# Reshaping a nanobody against protein pyrBI

The target is protein pyrBI from Eubacteriales: MRRITSACLLQTMRFDNLNGENPEQELEIYCKKLDMKKAAYAIEEKTVQPGGALVVKIKRQYNQYKTDGYLE

The starting binder is a nanobody, numbered sequentially rather than by an antibody scheme: QLQLVESGGGLVQAGGSLRLSCTASGSVFVQGWFRQGPGKEREFVASILVAIGDIYYVDSVKGRFTISRDNAKNTLYLQMNSLKSEDTAVYYCAADTEDDDDFFTHWGKGTRVTVSS

Co-folded model of the target and the binder:
Amino acid sequence: MRRITSACLLQTMRFDNLNGENPEQELEIYCKKLDMKKAAYAIEEKTVQPGGALVVKIKRQYNQYKTDGYLE
Amino acid sequence: QLQLVESGGGLVQAGGSLRLSCTASGSVFVQGWFRQGPGKEREFVASILVAIGDIYYVDSVKGRFTISRDNAKNTLYLQMNSLKSEDTAVYYCAADTEDDDDFFTHWGKGTRVTVSS
């Protein structure tokens, strides 16, 4: 039986600069959450949009799978 | 499933104070407060990263509102001082857990705060 032996997630996320939200602060909190889970991650791209929203592409460890260099 | 129960809302005169409470039924990573005023979008008010202790406020409430937590009771408080008519809203407790991939995945039913002039 073949099992998944390594994996990562690639996510694109938007943090809006509306309704009292601070996008850079929210990204910081998100990364602290990953740190608490002991999940490895790498930020691939971080782009400030018109109006101050933040779009972030991140690679991260999924469900404790080995990442085998996928986060480089 | 994580449940959040708010209490402490009511009617208060401008310049007055209220304290809101939110009890969580289980462990949370972030716990915080949002509010929705009449005809407005829901907005962030304040939050705490429970294990870390970092606290965040929206600018409009800094110096007037104070967040605190009783970890033994798993209860978050919002002390609201120097209340203004623009603070009138339904206040929602929100939280997420370490296992949630997103923020504020669980919401209470809300508690109404009315500030009369």

Every structure and every effect on binding described here is predicted by computation, and none has been measured at the bench.

## The binder's loops along the target helix

Round 1 introduces Asp102→Ile + Phe103→Tyr into the binder, and the variant underperforms the starting design in silico. Originally, Asp102 hydrogen-bonds through its backbone to target Lys33, while Phe103 rests against target Glu26, Ile29 and Tyr30. Tyrosine adds a hydroxyl that may be awkward to bury there, but the variant cannot be placed reliably on the target, so its contacts are unknown.

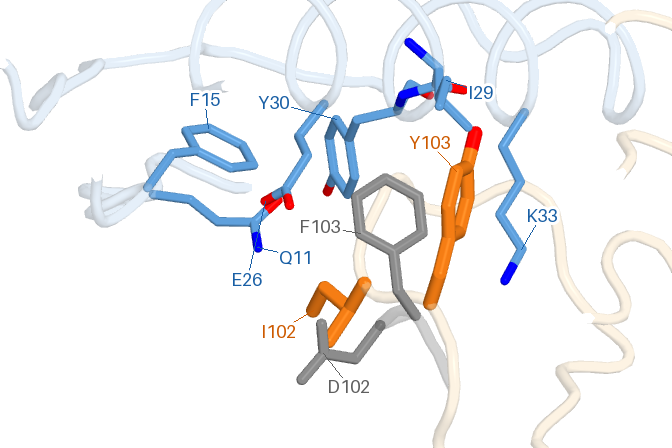
Asp102→Ile + Phe103→Tyr is overlaid on the earlier pose near target Glu26, Ile29, Tyr30 and Lys33, with old side chains gray, new ones orange and target residues blue. Each close-up shows one of several predicted models, with close polar atoms joined by dashes; only those that persist from model to model count as bonds in the text.

In round 2, Ala51→Trp + Glu98→Phe comes out about level in the calculation, and the starting design remains the running best. Ala51 only grazes target Met36, whereas tryptophan packs against it. Phe98 keeps the glutamate's contact with that methionine and adds a backbone hydrogen bond to target Lys37. Elsewhere, binder Phe103 reaches target Phe15, but binder Asp102 loses its bond to target Lys33. Added contacts do not guarantee a better design.

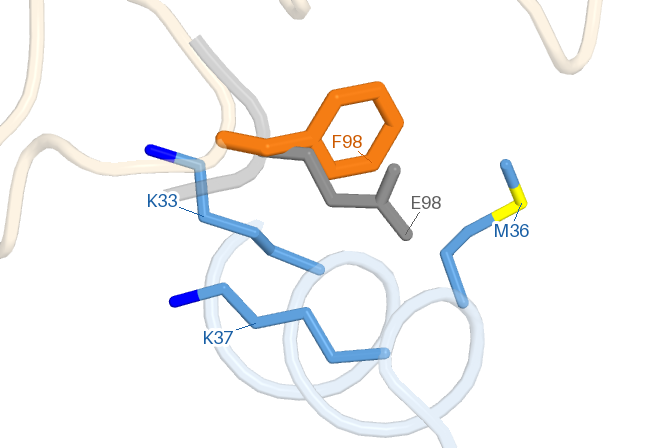
Glu98→Phe is shown beside target Lys33, Met36 and Lys37.

Phe29→Glu + Phe103→Val, in round 3, is disfavored by the calculation. Binder Phe29 lies against target Lys33 and Met36, farther along the helix that Phe103 touches. No dependable binding arrangement emerges without these rings, plausibly because a charge and a much shorter side chain cover the helix's nonpolar surface poorly.

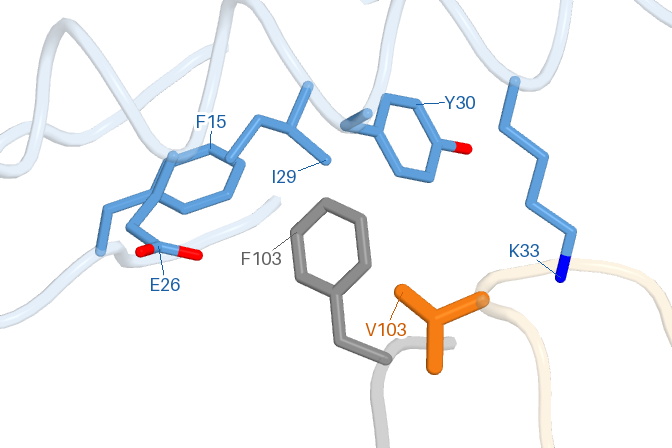
Phe103→Val appears with target Phe15, Glu26, Ile29, Tyr30 and Lys33.

Round 4 tries Asp101→Thr + Phe103→Trp, which underperforms in silico. Asp101 forms salt bridges with target Lys37 and Arg60 that neutral threonine cannot make, and tryptophan needs more room than phenylalanine. Either could matter, but the modelled complex is too uncertain to tell.

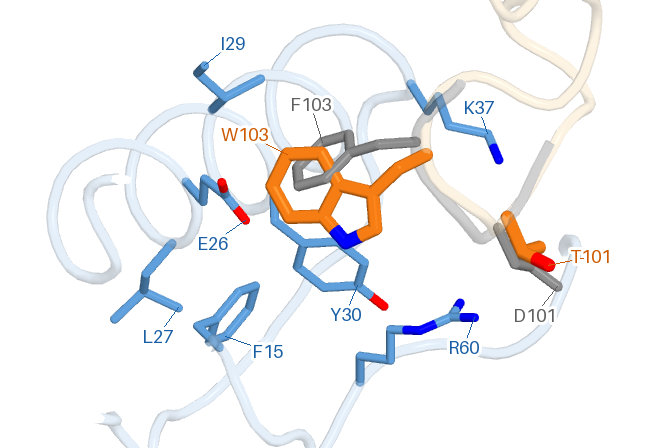
Asp101→Thr + Phe103→Trp is drawn with target Glu26, Ile29, Tyr30, Lys37 and Arg60.

## Around target Ile29 and Lys32

The calculation disfavors round 5's Leu49→His + Ala51→Leu. Binder Leu49 sits against target Ile29 and Lys32, with Ala51 at the edge of target Met36. The variant's position on the target is unresolved, though a polar histidine ring may be a poor substitute for leucine on this patch.

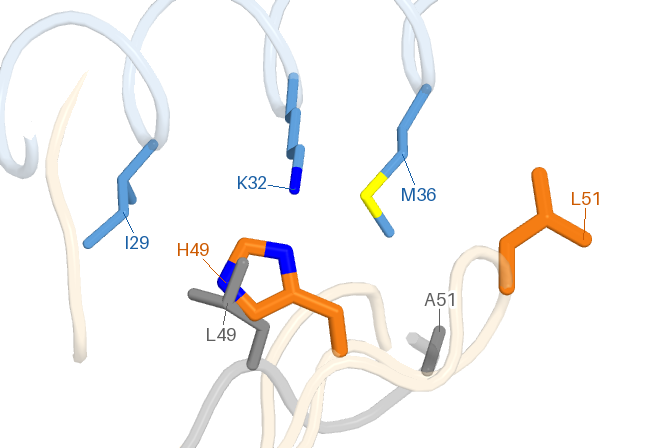
Leu49→His + Ala51→Leu is seen next to target Ile29, Lys32 and Met36.

Round 6, Tyr56→Leu + Asp101→Val, also underperforms the starting design in silico. It removes a ring that covers target Gln25 and Ile29, along with the charge that pairs with target Lys37 and Arg60. Both losses are plausible causes, and there is no trustworthy model of what replaces them.

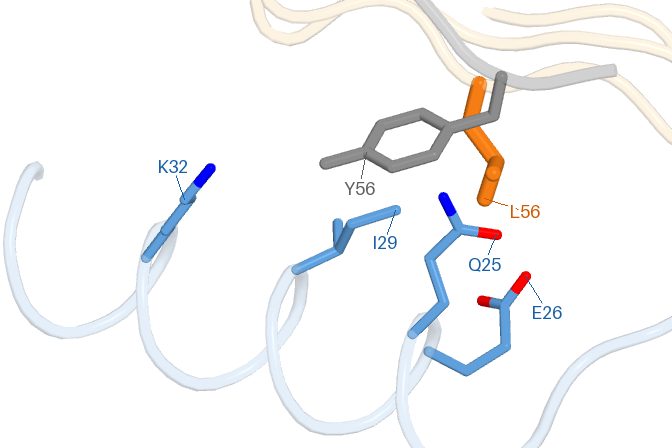
Tyr56→Leu is shown with target Gln25, Glu26, Ile29 and Lys32.

Round 7 brings Leu49→Ile + Phe103→Leu, which outperforms the starting design in silico by a wide margin and becomes the running best. Each residue keeps its predecessor's partners: target Ile29 and Lys32 for Ile49, and target Glu26, Ile29 and Tyr30 for Leu103. Meanwhile, binder Phe29 extends its contact to target Ile29 and Lys32. The reshaped hydrophobic side chains may let the helix settle more snugly, although neither mutation can take the credit alone.

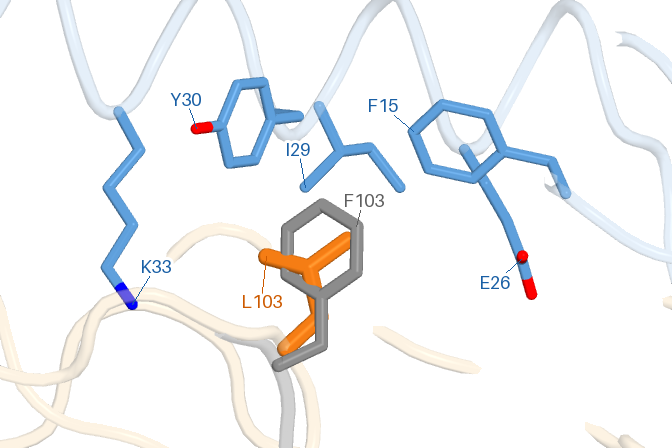
Phe103→Leu appears among target Phe15, Glu26, Ile29, Tyr30 and Lys33.

In round 8, Phe29→Arg + Asp101→Lys is strongly disfavored by the calculation. In the running best, Phe29 spans target Ile29, Lys32, Lys33 and Met36, and Asp101 pairs with target Arg60. The variant finds no convincing docked position. Repulsion is a likely reason, since both mutations bring positive charge to an already positive surface.

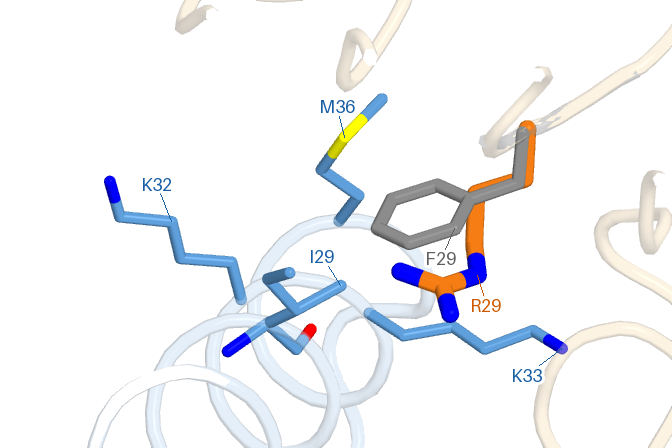
Phe29→Arg is overlaid on the earlier pose beside target Ile29, Lys32, Lys33 and Met36.

Phe29→Met + Tyr56→Arg underperforms in silico in round 9. Methionine touches target Lys33, Met36 and Lys37 but gives up Ile29 and Lys32. Arg56 still covers target Gln25 and Ile29, but it trades tyrosine's hydrogen bonds to target Glu28 and Lys32 for a salt bridge with the former and a like charge near the latter. Binder Phe44 loses its backbone bond to target Asn19, and binder Ala51 and Ile52 lose some packing, which suggests a looser fit overall.

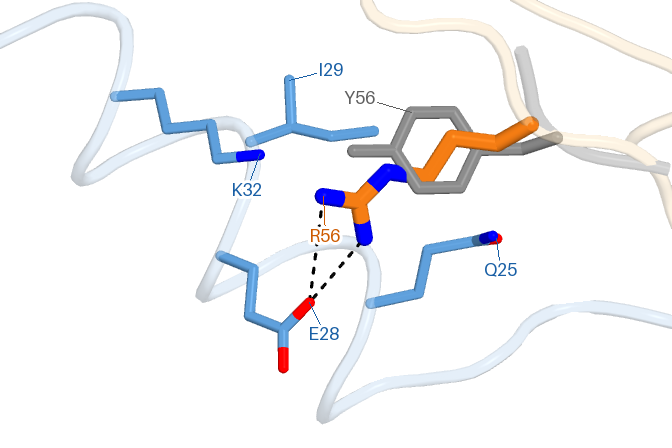
Tyr56→Arg is drawn beside target Gln25, Glu28, Ile29 and Lys32.

Round 10 makes the single mutation Ile49→Glu, and the calculation disfavors it heavily. Isoleucine contacts target Ile29 and Lys32. Glutamate could in principle pair with that lysine, yet no reliable complex is predicted. The likely lesson is that this site needs nonpolar packing, and that a nearby lysine does not repay the cost of burying an acid.

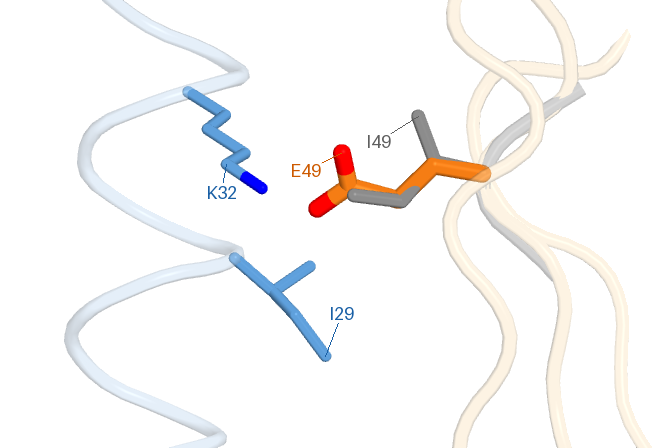
Ile49→Glu is superimposed on the earlier pose with target Ile29 and Lys32.

## The binder's long loop and target Lys33, Met36 and Lys37

With Glu98→Leu, round 11 outperforms the running best in silico, and the mutation is carried forward. Glutamate only skims target Lys33, Met36 and Lys37. Leucine settles against the latter two and makes a backbone hydrogen bond to Lys37, while binder Ile52 picks up contact with target Met36. Lysine has a long hydrocarbon stem beneath its charge, which may explain why leucine suits this spot.

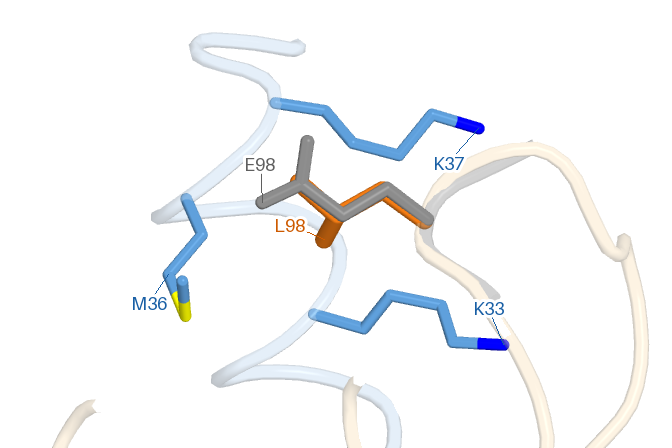
Glu98→Leu is shown with target Lys33, Met36 and Lys37.

Round 12's Leu98→Glu + Asp102→Gln underperforms sharply in silico. Restoring glutamate gives up leucine's packing and backbone bond, while Gln102 keeps the backbone bond to target Lys33. Binder Asp101 gains a salt bridge to target Lys37, but binder Leu103 loses target Glu26. Because the drop exceeds the previous round's gain, removing the negative charge at position 102 may carry its own cost.

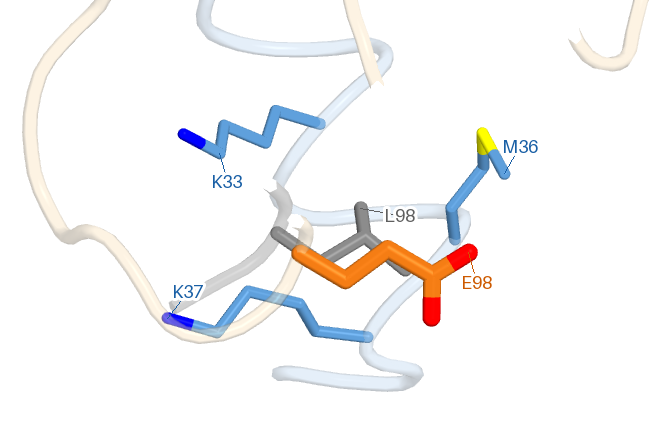
Leu98→Glu appears next to target Lys33, Met36 and Lys37.

Thr97→Gln, in round 13, is neither favored nor disfavored by the calculation and is not kept. Both residues bond to target Lys33 through the backbone, which probably explains why the swap matters little. Binder Leu98 loses its backbone bond to target Lys37 with no evident penalty.

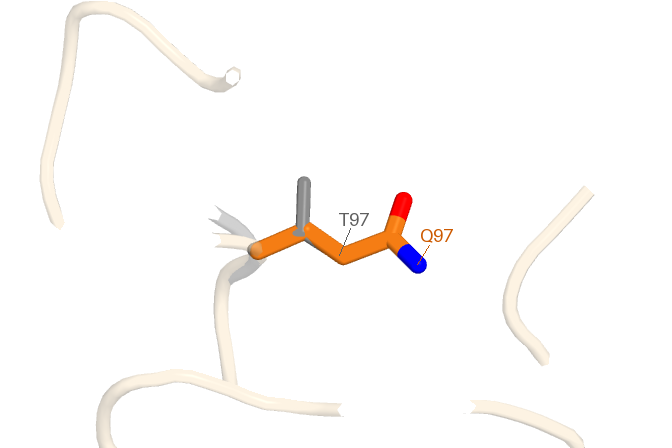
Thr97→Gln is shown with no target residue near enough to draw.

Round 14 combines Leu98→Ser + Leu103→Ala and greatly underperforms in silico. The leucines cover separate parts of the target helix, Leu98 at Met36 and Lys37, and Leu103 at Glu26, Ile29 and Tyr30. With both shortened, the binder's placement becomes uncertain, presumably because too much hydrophobic surface is gone.

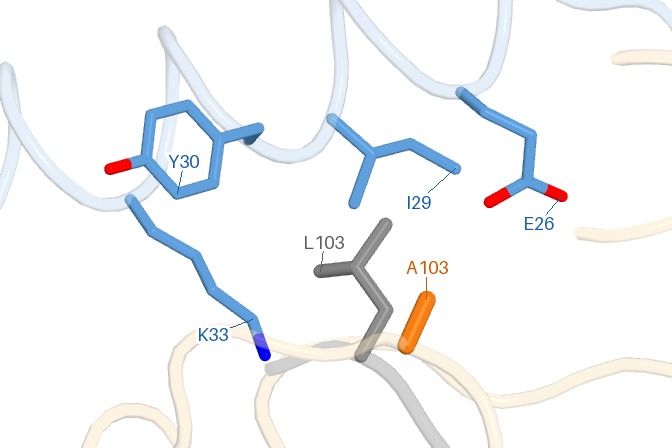
Leu103→Ala is drawn with target Glu26, Ile29, Tyr30 and Lys33.

## The middle of the helix face and its flanks

In round 15, the calculation disfavors Phe29→Ser. The ring lies across target Ile29, Lys32, Lys33 and Met36, whereas serine hardly reaches the last two. Binder Val30 gains contact with target Lys33, and binder Ile49 with target Met36, but binder Ala51 and Ile52 lose that methionine. The neighbors apparently cannot make up for the missing ring.

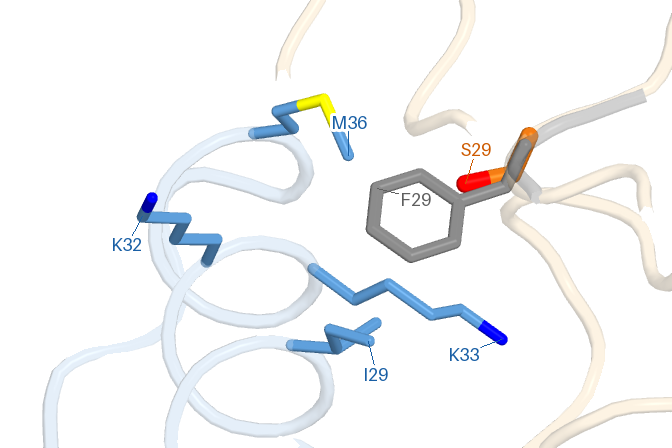
Phe29→Ser is seen against target Ile29, Lys32, Lys33 and Met36.

Round 16, Phe29→Glu + Asp101→Glu, underperforms by a large margin in silico. Of the ring's partners, Glu29 retains only target Met36. Glu101 makes a salt bridge to target Arg60, which Asp101 only brushes in the running best. Neighboring contacts shift much as in round 15, and binder Leu98 loses its bond to target Lys37. A salt bridge at the edge seems a poor trade for central packing.

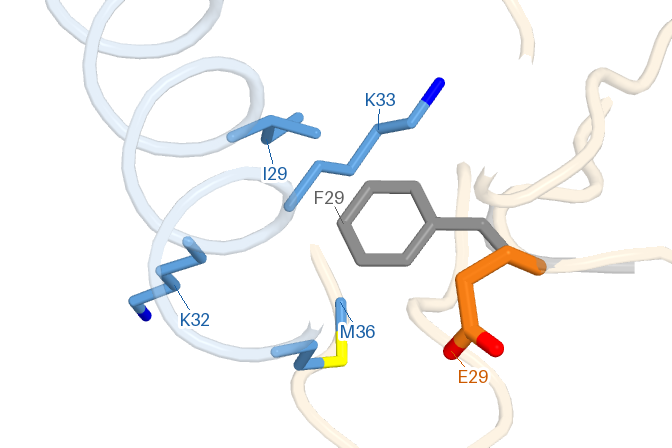
Phe29→Glu is shown beside target Ile29, Lys32, Lys33 and Met36.

Phe29→Ser + Leu98→Asn is strongly disfavored by the calculation in round 17. Serine again makes scant contact, and Asn98 keeps the backbone bond to target Lys37 without leucine's packing. The backbone link between binder Phe44 and target Asn19 also disappears. The setback is larger than with Phe29→Ser alone, suggesting that leucine's value lies in its nonpolar side chain.

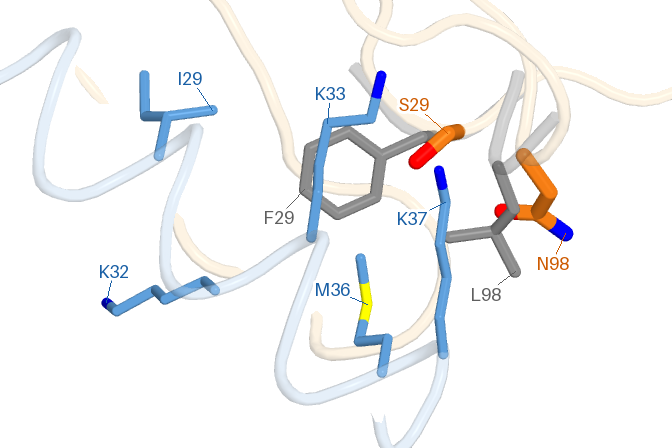
Phe29→Ser + Leu98→Asn appears with target Ile29, Lys32, Lys33, Met36 and Lys37.

Round 18 tests Phe29→Tyr + Val30→Leu, which is favored by the calculation and becomes the running best. Tyrosine preserves all of the ring's packing and adds hydrogen bonding to the backbone of target Ile29 and Lys33. Leu30 reaches target Ile29, where valine had no consistent contact with the target. Both additions could help, and their shares cannot be separated.

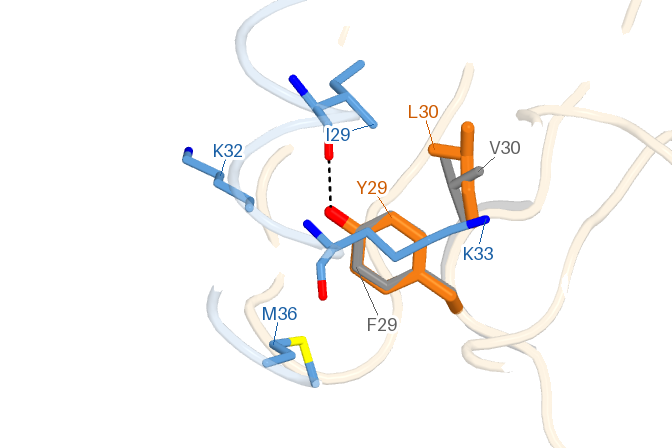
Phe29→Tyr + Val30→Leu is drawn beside target Ile29, Lys32, Lys33 and Met36.

In round 19, Asp100→Trp + Leu103→Trp underperforms severely in silico. Trp100 touches target Leu34, Lys37, Ala39, Arg60 and Asn63, and Trp103 keeps leucine's partners. Binder Asp99 takes over Asp100's backbone bond to target Lys33, but binder Asp96 loses its salt bridge to that lysine. The bulky rings may distort the acidic loop around it, at a cost that the extra packing does not cover.

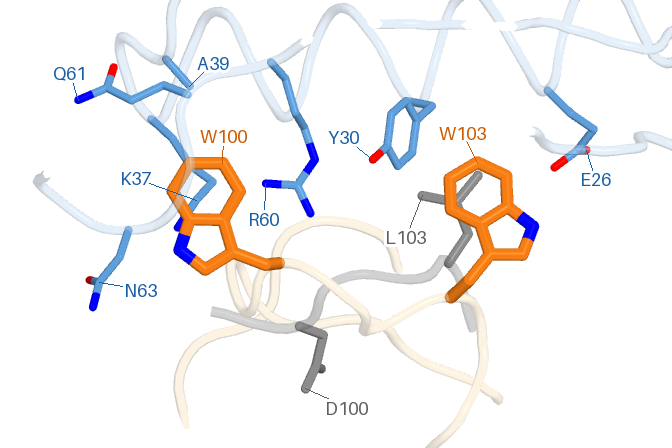
Asp100→Trp + Leu103→Trp is shown with target Glu26, Tyr30, Lys37, Ala39, Arg60 and Asn63.

## The interface as a whole

The best design overall comes from round 18 and far outperforms the start in silico. It carries Phe29→Tyr + Val30→Leu + Leu49→Ile + Glu98→Leu + Phe103→Leu, and its interface is modelled with confidence.

Its sequence is: QLQLVESGGGLVQAGGSLRLSCTASGSVYLQGWFRQGPGKEREFVASIIVAIGDIYYVDSVKGRFTISRDNAKNTLYLQMNSLKSEDTAVYYCAADTLDDDDLFTHWGKGTRVTVSS

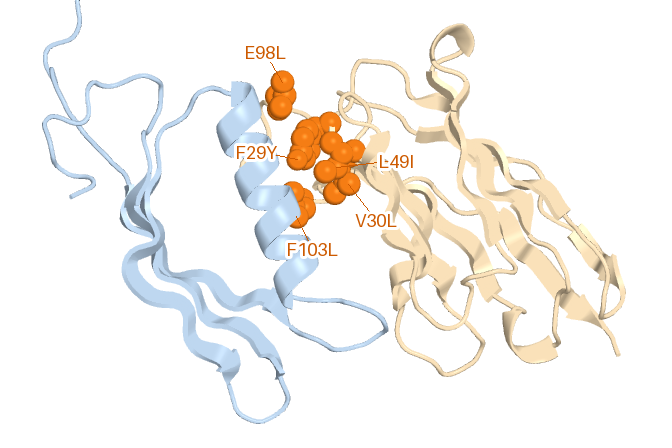
The final complex shows the target in pale blue and the binder in pale orange, with side chains that differ from the start as orange spheres.

The predictions favor a binder that covers the target helix from Gln25 to Lys37 with well-fitted, mostly nonpolar side chains. At the center, they favor an aromatic ring at binder position 29, best as tyrosine paired with Leu30. Around it, they favor medium-sized aliphatic residues: Ile49 together with Leu103 near target Ile29, and Leu98 against target Lys37. Binder Ala51, Ile52 and Tyr56 complete the packing, although none was mutated alone.

Acidic residues suit the surroundings of this core in the models. Binder Asp54, Asp96 and Asp101 pair with target Lys32, Lys33 and Arg60, respectively. The binder's backbone at positions 97, 100 and 102 also holds target Lys33, and position 97 tolerates glutamine as well as threonine. Off to the side, binder Glu43, Phe44 and Val58 meet the target loop at Asn19 and Gly20.

The predictions disfavor designs that put a charge at binder position 29 or 49, a small polar residue at 29 or 98, or a very small or very bulky one at 103. Designs that remove the acid at 100, 101 or 102 also lose ground. Much of this evidence comes from paired mutations, so the firmest guidance is what the single mutations favor: keep a ring at 29, keep 49 nonpolar, and choose leucine over glutamate at 98.